# Side-chain swaps in a minibinder against a CARD domain-containing protein

The starting design was a 64-residue helical minibinder, modelled with its first and third helices lying against a CARD domain-containing protein from Oryzias. All structures and binding effects described here were computed rather than measured.

Target sequence: TRQQPPPPSMVRDFVQKYKMELITSVADPDPLFDLLLHKKVLSDHSYSEIKALPTDEKKMSKLLMGPYLEAKPACDIVYDFLKKEQPYLVFDLLQK

Starting binder: MSEEEIRRILYRGLQVANHVERTGQRSPEFFAIIRLLRIGERETKSRSVRKFIRKVLRRLEEYA

Here is the predicted structure of the unmutated complex.
């Protein structure tokens, strides 16, 4: 059998890999947006724009499909939040 | 049930769902977990927990 190089960091790949599933599965995302504002991932304007959307799915879609999470540190914050606050979702997506 | 207990039951329900989906065989706690998840769905104050319980129940009920 052939050895393969180690995969990229699972934390970074998680948010990008499961983007569509996260859009439909994350409920009550406002605390995540609060954290992202505090960590300066979201500007005040972007935070207000996202929070004004009418449904959890639209909010998550705006967050995840927008430019806010292009950098690894931002994706790490999202993963850490989900792992801590909704570990059952993370477990299910990773099928553990 | 407390929210901590509900989350613990949810985690166990995922394991039971994964098992029956993988093997086709119900684990011994299969029906008990369904009952506990239904209680958790009713009692949780968390929208995220409730949404996820419903998802797990739909998976389990495919094998009931």
């Amino acid at each position: 059998t052939r050895q393969q190089p180690p995969p990229p960091s699972m934390v970074r790949d998680f948010v990008q890999k499961y983007k569509m599933e996260l859009i439909t599965s994350v409920a009550d995302p406002d605390p995540l947006f609060d954290l992202l504002l505090h960590k300066k991932v979201l500007s005040d304007h972007s935070y207000s724009e996202i929070k004004a959307l009418p449904t959890d799915e639209k909010k998550m879609s705006k967050l995840l499909m927008g430019p806010y999470l292009e950098a690894k540190p931002a994706c790490d914050i999202v993963y850490d939040f989900l792992k801590k606050e909704q570990p059952y979702l993370v477990f299910d997506l990773l099928q553990k | 049930m407390s929210e901590e207990e509900i989350r613990r039951i949810l985690y166990r329900g995922l394991q039971v769902a994964n098992h029956v989906e993988r093997t086709g065989q119900r684990s011994p706690e299969f029906f008990a977990i369904i009952r506990l998840l239904r209680i958790g769905e009713r009692e949780t104050k968390s929208r995220s927990v409730r949404k996820f319980i419903r998802k797990v129940l739909r998976r389990l009920e495919e094998y009931a």

From the binder's helix 1, Leu10, Tyr11 and Leu14 met a target helix bearing Tyr88, Phe91 and Asp92. From helix 3, Val49 and Phe52 also leaned on the target's Tyr88, and Ser48 hydrogen-bonded to it. Around this patch, the binder's Lys51 and Lys55 reached the target's Thr24 and Ser25 respectively. Binder Arg47 formed salt bridges with target Asp28 and Asp56, and binder Arg59 paired with target Asp92.

Each trial altered the best design so far, called the incumbent, and was judged against it.

1. The first trial combined L10M and R47K, and the variant was predicted to bind more weakly than the start. Leu10 had rested against the target's Tyr88, while Arg47 had bridged its Asp28 and Asp56. Methionine is more flexible than leucine, and lysine spans carboxylates less readily than arginine. Either could have mattered, but the swaps came together and the variant could not be placed reliably on the target.

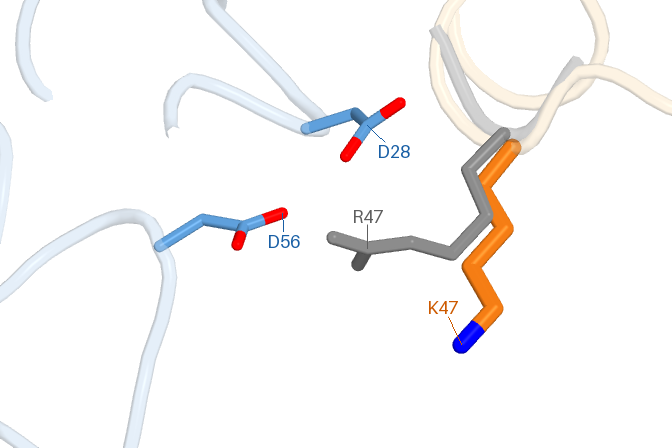
R47K overlaid on the earlier pose near target Asp28 and Asp56, with the old side chain gray, the new one orange and target residues blue. The close-ups each come from a single predicted structure, whose polar contacts are dashed; the description keeps to bonds found in a majority of the models.

2. With L14F in place, predicted binding was weaker than the incumbent's. Leu14 had nestled among the target's Tyr88, Phe91 and Asp92. No dependable pose emerged for the variant, but a rigid ring may have been too bulky for that space.

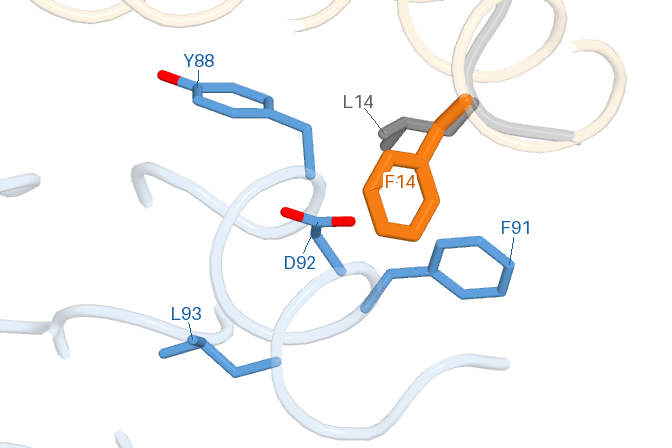
L14F laid onto the earlier pose, beside target Tyr88, Phe91, Asp92 and Leu93.

3. Following L14M, the binder was expected to hold the target less tightly. Its placement was uncertain, leaving the methionine's contacts unknown. Since methionine is hydrophobic and close to leucine in volume, the site beside target Tyr88 and Phe91 may prefer a compact, branched shape.

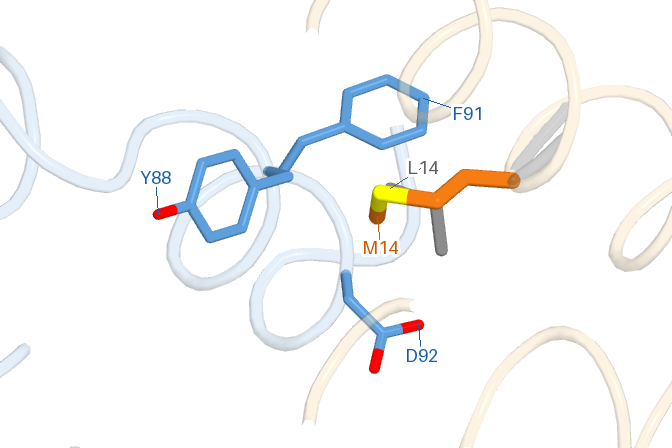
L14M on the earlier pose, with target Tyr88, Phe91 and Asp92.

4. Set against the incumbent, the L10F variant was computed to bind more weakly. Replacing the leucine next to target Tyr88 offered a possible ring-to-ring contact, but the complex had no well-defined arrangement. Aromatic rings need room and a suitable angle to pair, which this position perhaps lacked.

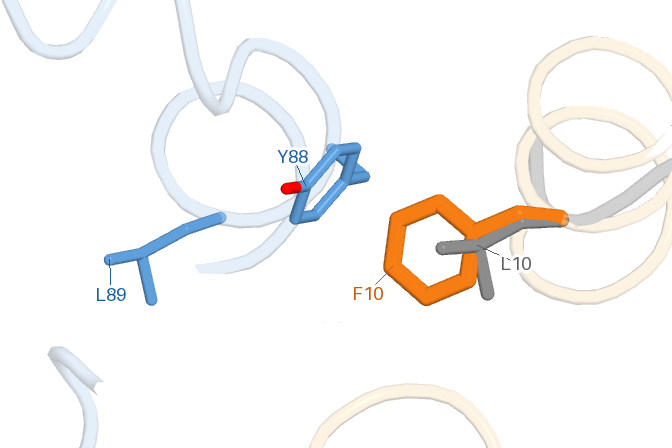
L10F superimposed on the earlier pose, near target Tyr88 and Leu89.

5. With S48H, modelled binding was weaker, and the starting design remained the incumbent. Ser48 had sat against the target's loop residues Ala27 and Gln86 while hydrogen-bonding to its Tyr88. The much larger histidine probably crowded this corner, though there was no trustworthy pose to confirm it.

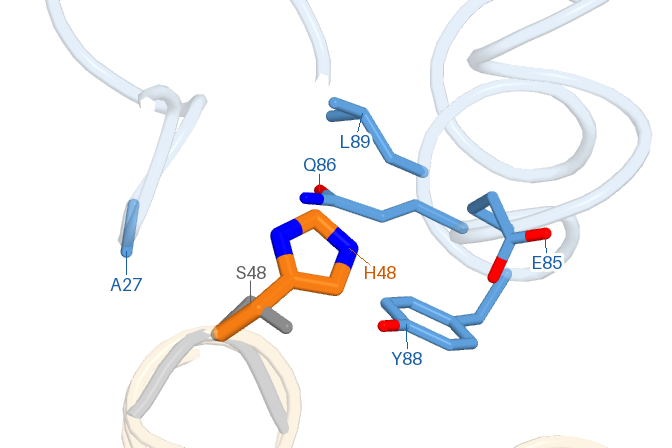
S48H on the earlier pose, among target Ala27, Gln86 and Tyr88.

6. Following F52Y, the binder was predicted to bind far more tightly, and it became the incumbent. Tyr52 kept the phenylalanine's contacts with target Tyr88, Leu89 and Asp92, and its hydroxyl added a hydrogen bond to Asp92. Over on helix 1, the binder's Gln15 now touched target Phe91, and its Asn18 touched target Gln95. The gain plausibly came from adding a polar bond without giving up any of the ring's packing.

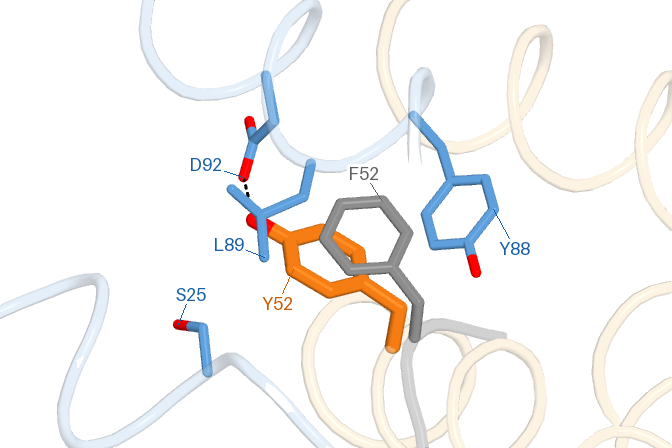
F52Y with target Ser25, Tyr88, Leu89 and Asp92.

7. The L14F swap, now made alongside Tyr52, gave much weaker predicted binding than the incumbent. Leu14 had still been lodged against target Tyr88, Phe91 and Asp92, and the variant again found no convincing fit. The improvement on helix 3 apparently did nothing to make room for a ring here.

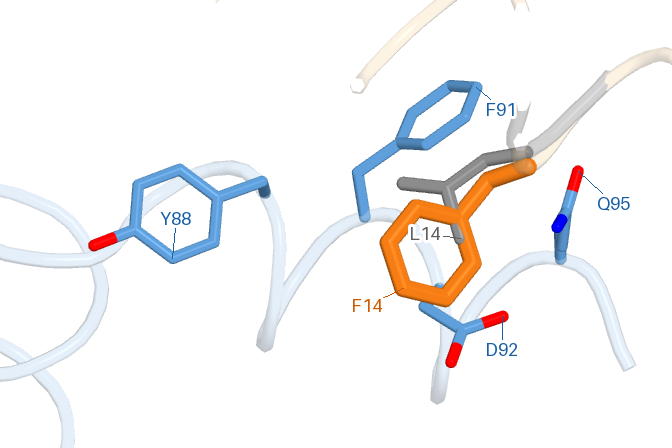
L14F overlaid on the earlier pose, with target Tyr88, Phe91, Asp92 and Gln95.

8. With Y11F and L14I together, computed binding was stronger, and both were carried forward. In the incumbent, Tyr11 had touched target Tyr88 and Phe91 and hydrogen-bonded to the Tyr88 backbone. Phe11 gave up that bond, kept the packing and also reached target Pro87, while Ile14 retained the leucine's partners. Elsewhere, binder Asn18 left target Gln95, and binder Ser48 traded its hydrogen bond with Tyr88 for bonds to the target's Gln86 and Ala27 backbone. A snugger hydrophobic fit is a reasonable explanation, but neither swap can be credited alone.

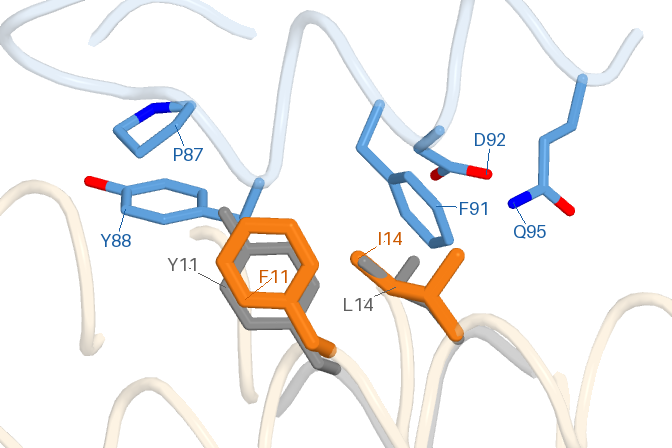
Y11F and L14I beside target Pro87, Tyr88, Phe91, Asp92 and Gln95.

9. After S48A, the binder was expected to bind about as tightly as the incumbent, so serine stayed. Alanine lost the hydrogen bonds to target Gln86 and the Ala27 backbone and simply rested against Ala27. The hydroxyl therefore seemed to add little, perhaps because its bonds merely replaced ones it could make with water.

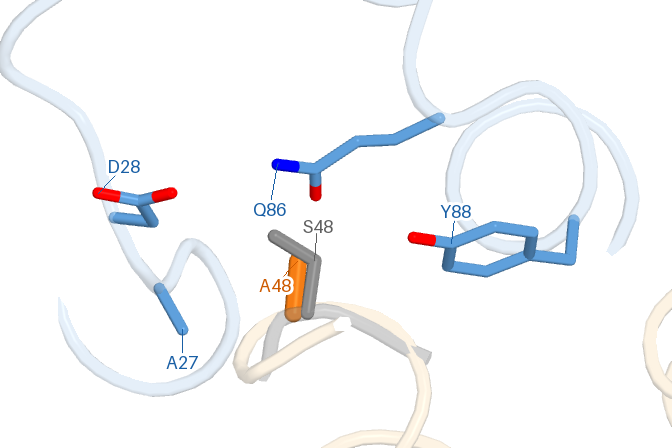
S48A with target Ala27, Asp28, Gln86 and Tyr88.

10. The Q15M variant and the incumbent were predicted to bind about equally, and the swap was not kept. Glutamine and methionine both lay against the target's Phe91. A more hydrophobic side chain found no new partner there and brought no evident benefit.

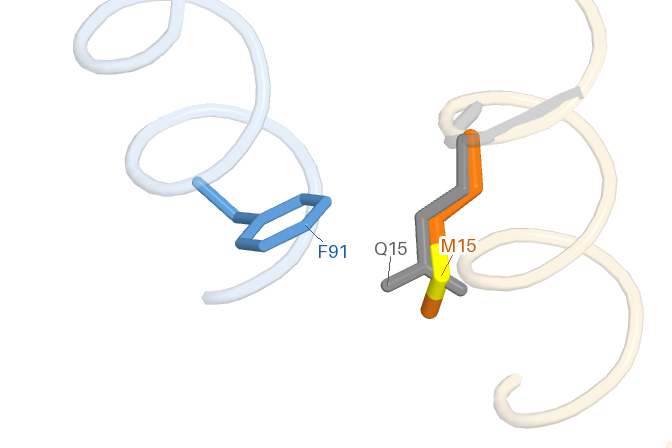
Q15M next to target Phe91.

11. With K55I in place, modelled binding was stronger, making this variant the incumbent. Lys55 had hydrogen-bonded to the target's Ser25, whereas Ile55 packed against the same residue. A flexible, charged lysine pays a price for being held still and partly removed from water, so a compact nonpolar contact may have been the better bargain.

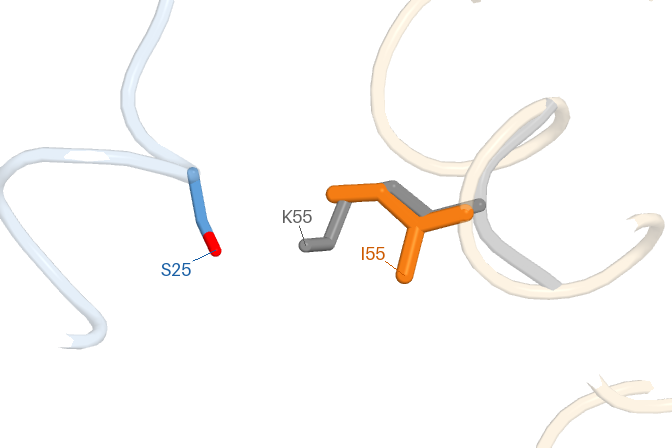
K55I next to target Ser25.

12. Following S48L, the binder was predicted to bind far less tightly. In this incumbent, Ser48 was tucked against target Ala27 and Gln86 and once more hydrogen-bonded to Tyr88. The leucine variant could not be positioned with confidence. With alanine tolerated and both histidine and leucine disfavored, size looked like the main constraint.

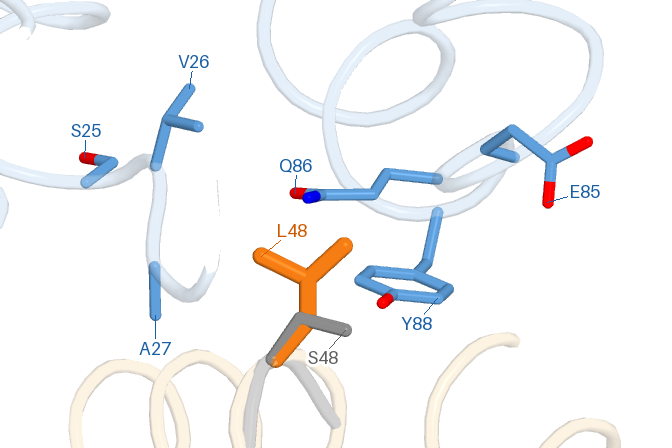
S48L laid onto the earlier pose, near target Ala27, Gln86 and Tyr88.

13. Compared with the incumbent, the I14K variant was computed to bind much more weakly. Ile14 had contacted target Tyr88, Phe91 and Asp92. Lysine could in principle pair with that aspartate, but no reliable complex emerged. Putting a long, charged side chain beside the rings probably cost more than any salt bridge could repay.

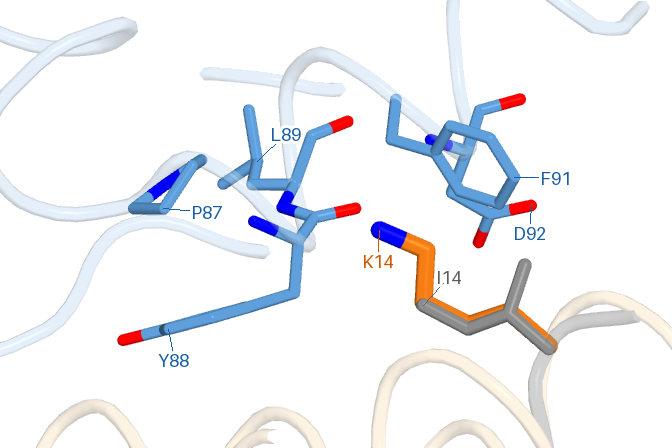
I14K on the earlier pose, among target Tyr88, Phe91 and Asp92.

14. With L10Y and Q15E, predicted binding was far weaker. Leu10 had touched target Tyr88 and Gln15 target Phe91, and the contacts of their replacements were unresolved. Tyrosine may have been too bulky, as phenylalanine seemed to be in trial 4, and glutamate may have been repelled by the target's Asp92. The trial could not separate these effects.

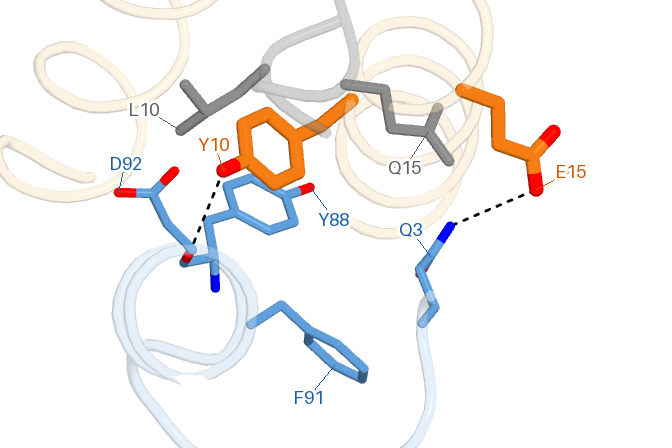
L10Y and Q15E overlaid on the earlier pose, with target Gln3, Tyr88, Phe91 and Asp92.

15. After R59K, the binder was expected to hold the target much less tightly. Arg59 had formed a salt bridge with target Asp92 while lying near the like charge of target Lys96. Lysine preserved the charge, yet the variant had no settled pose. Arginine's longer reach and broad hydrogen-bonding tip may have mattered, although the contacts alone do not explain so large a drop.

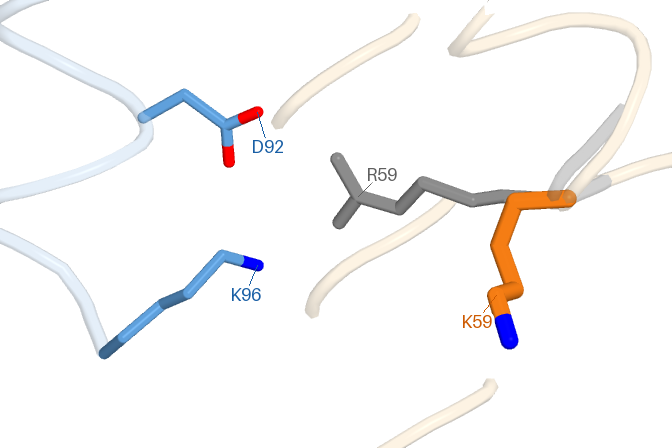
R59K on the earlier pose, beside target Asp92 and Lys96.

16. Against the incumbent, a variant carrying F11A and R47V was predicted to bind far more weakly. Alanine removed the ring that had covered target Pro87, Tyr88 and Phe91, and valine removed the charge that had paired with target Asp28 and Asp56. The variant's position on the target was unclear, and either loss, or both, could have been responsible.

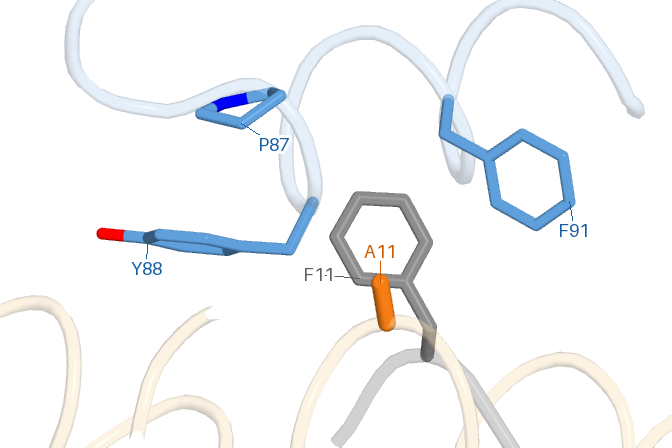
F11A superimposed on the earlier pose, with target Pro87, Tyr88 and Phe91.

The best design overall was the incumbent from trial 11, carrying Y11F, L14I, F52Y and K55I. Its interface was modelled with confidence, and it was predicted to bind far more tightly than the start.

Final binder: MSEEEIRRILFRGIQVANHVERTGQRSPEFFAIIRLLRIGERETKSRSVRKYIRIVLRRLEEYA

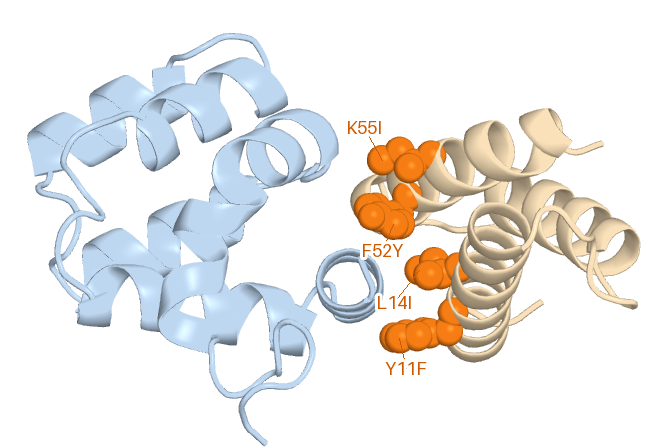
The final complex, with the target pale blue, the binder pale orange and side chains that differ from the start as orange spheres.

The predictions favor a binder that surrounds the target's Tyr88 and Phe91 with well-fitted hydrophobic side chains and offers polar partners to its Asp92. On binder helix 1, that means leucine at 10 and the pairing of phenylalanine at 11 with isoleucine at 14, while 15 accepts glutamine or methionine. On helix 3, it means tyrosine at 52 and arginine at 59 to engage target Asp92, isoleucine at 55 against target Ser25, and a small serine or alanine at 48. The best design also retains Arg47 opposite the target's Asp28 and Asp56, along with its own Val49 and Lys51, though none was tested alone.

The predictions argue against rings at binder positions 10 and 14, methionine or lysine at 14, bulk at 48, lysine at 59, and stripping away the ring at 11 together with the charge at 47.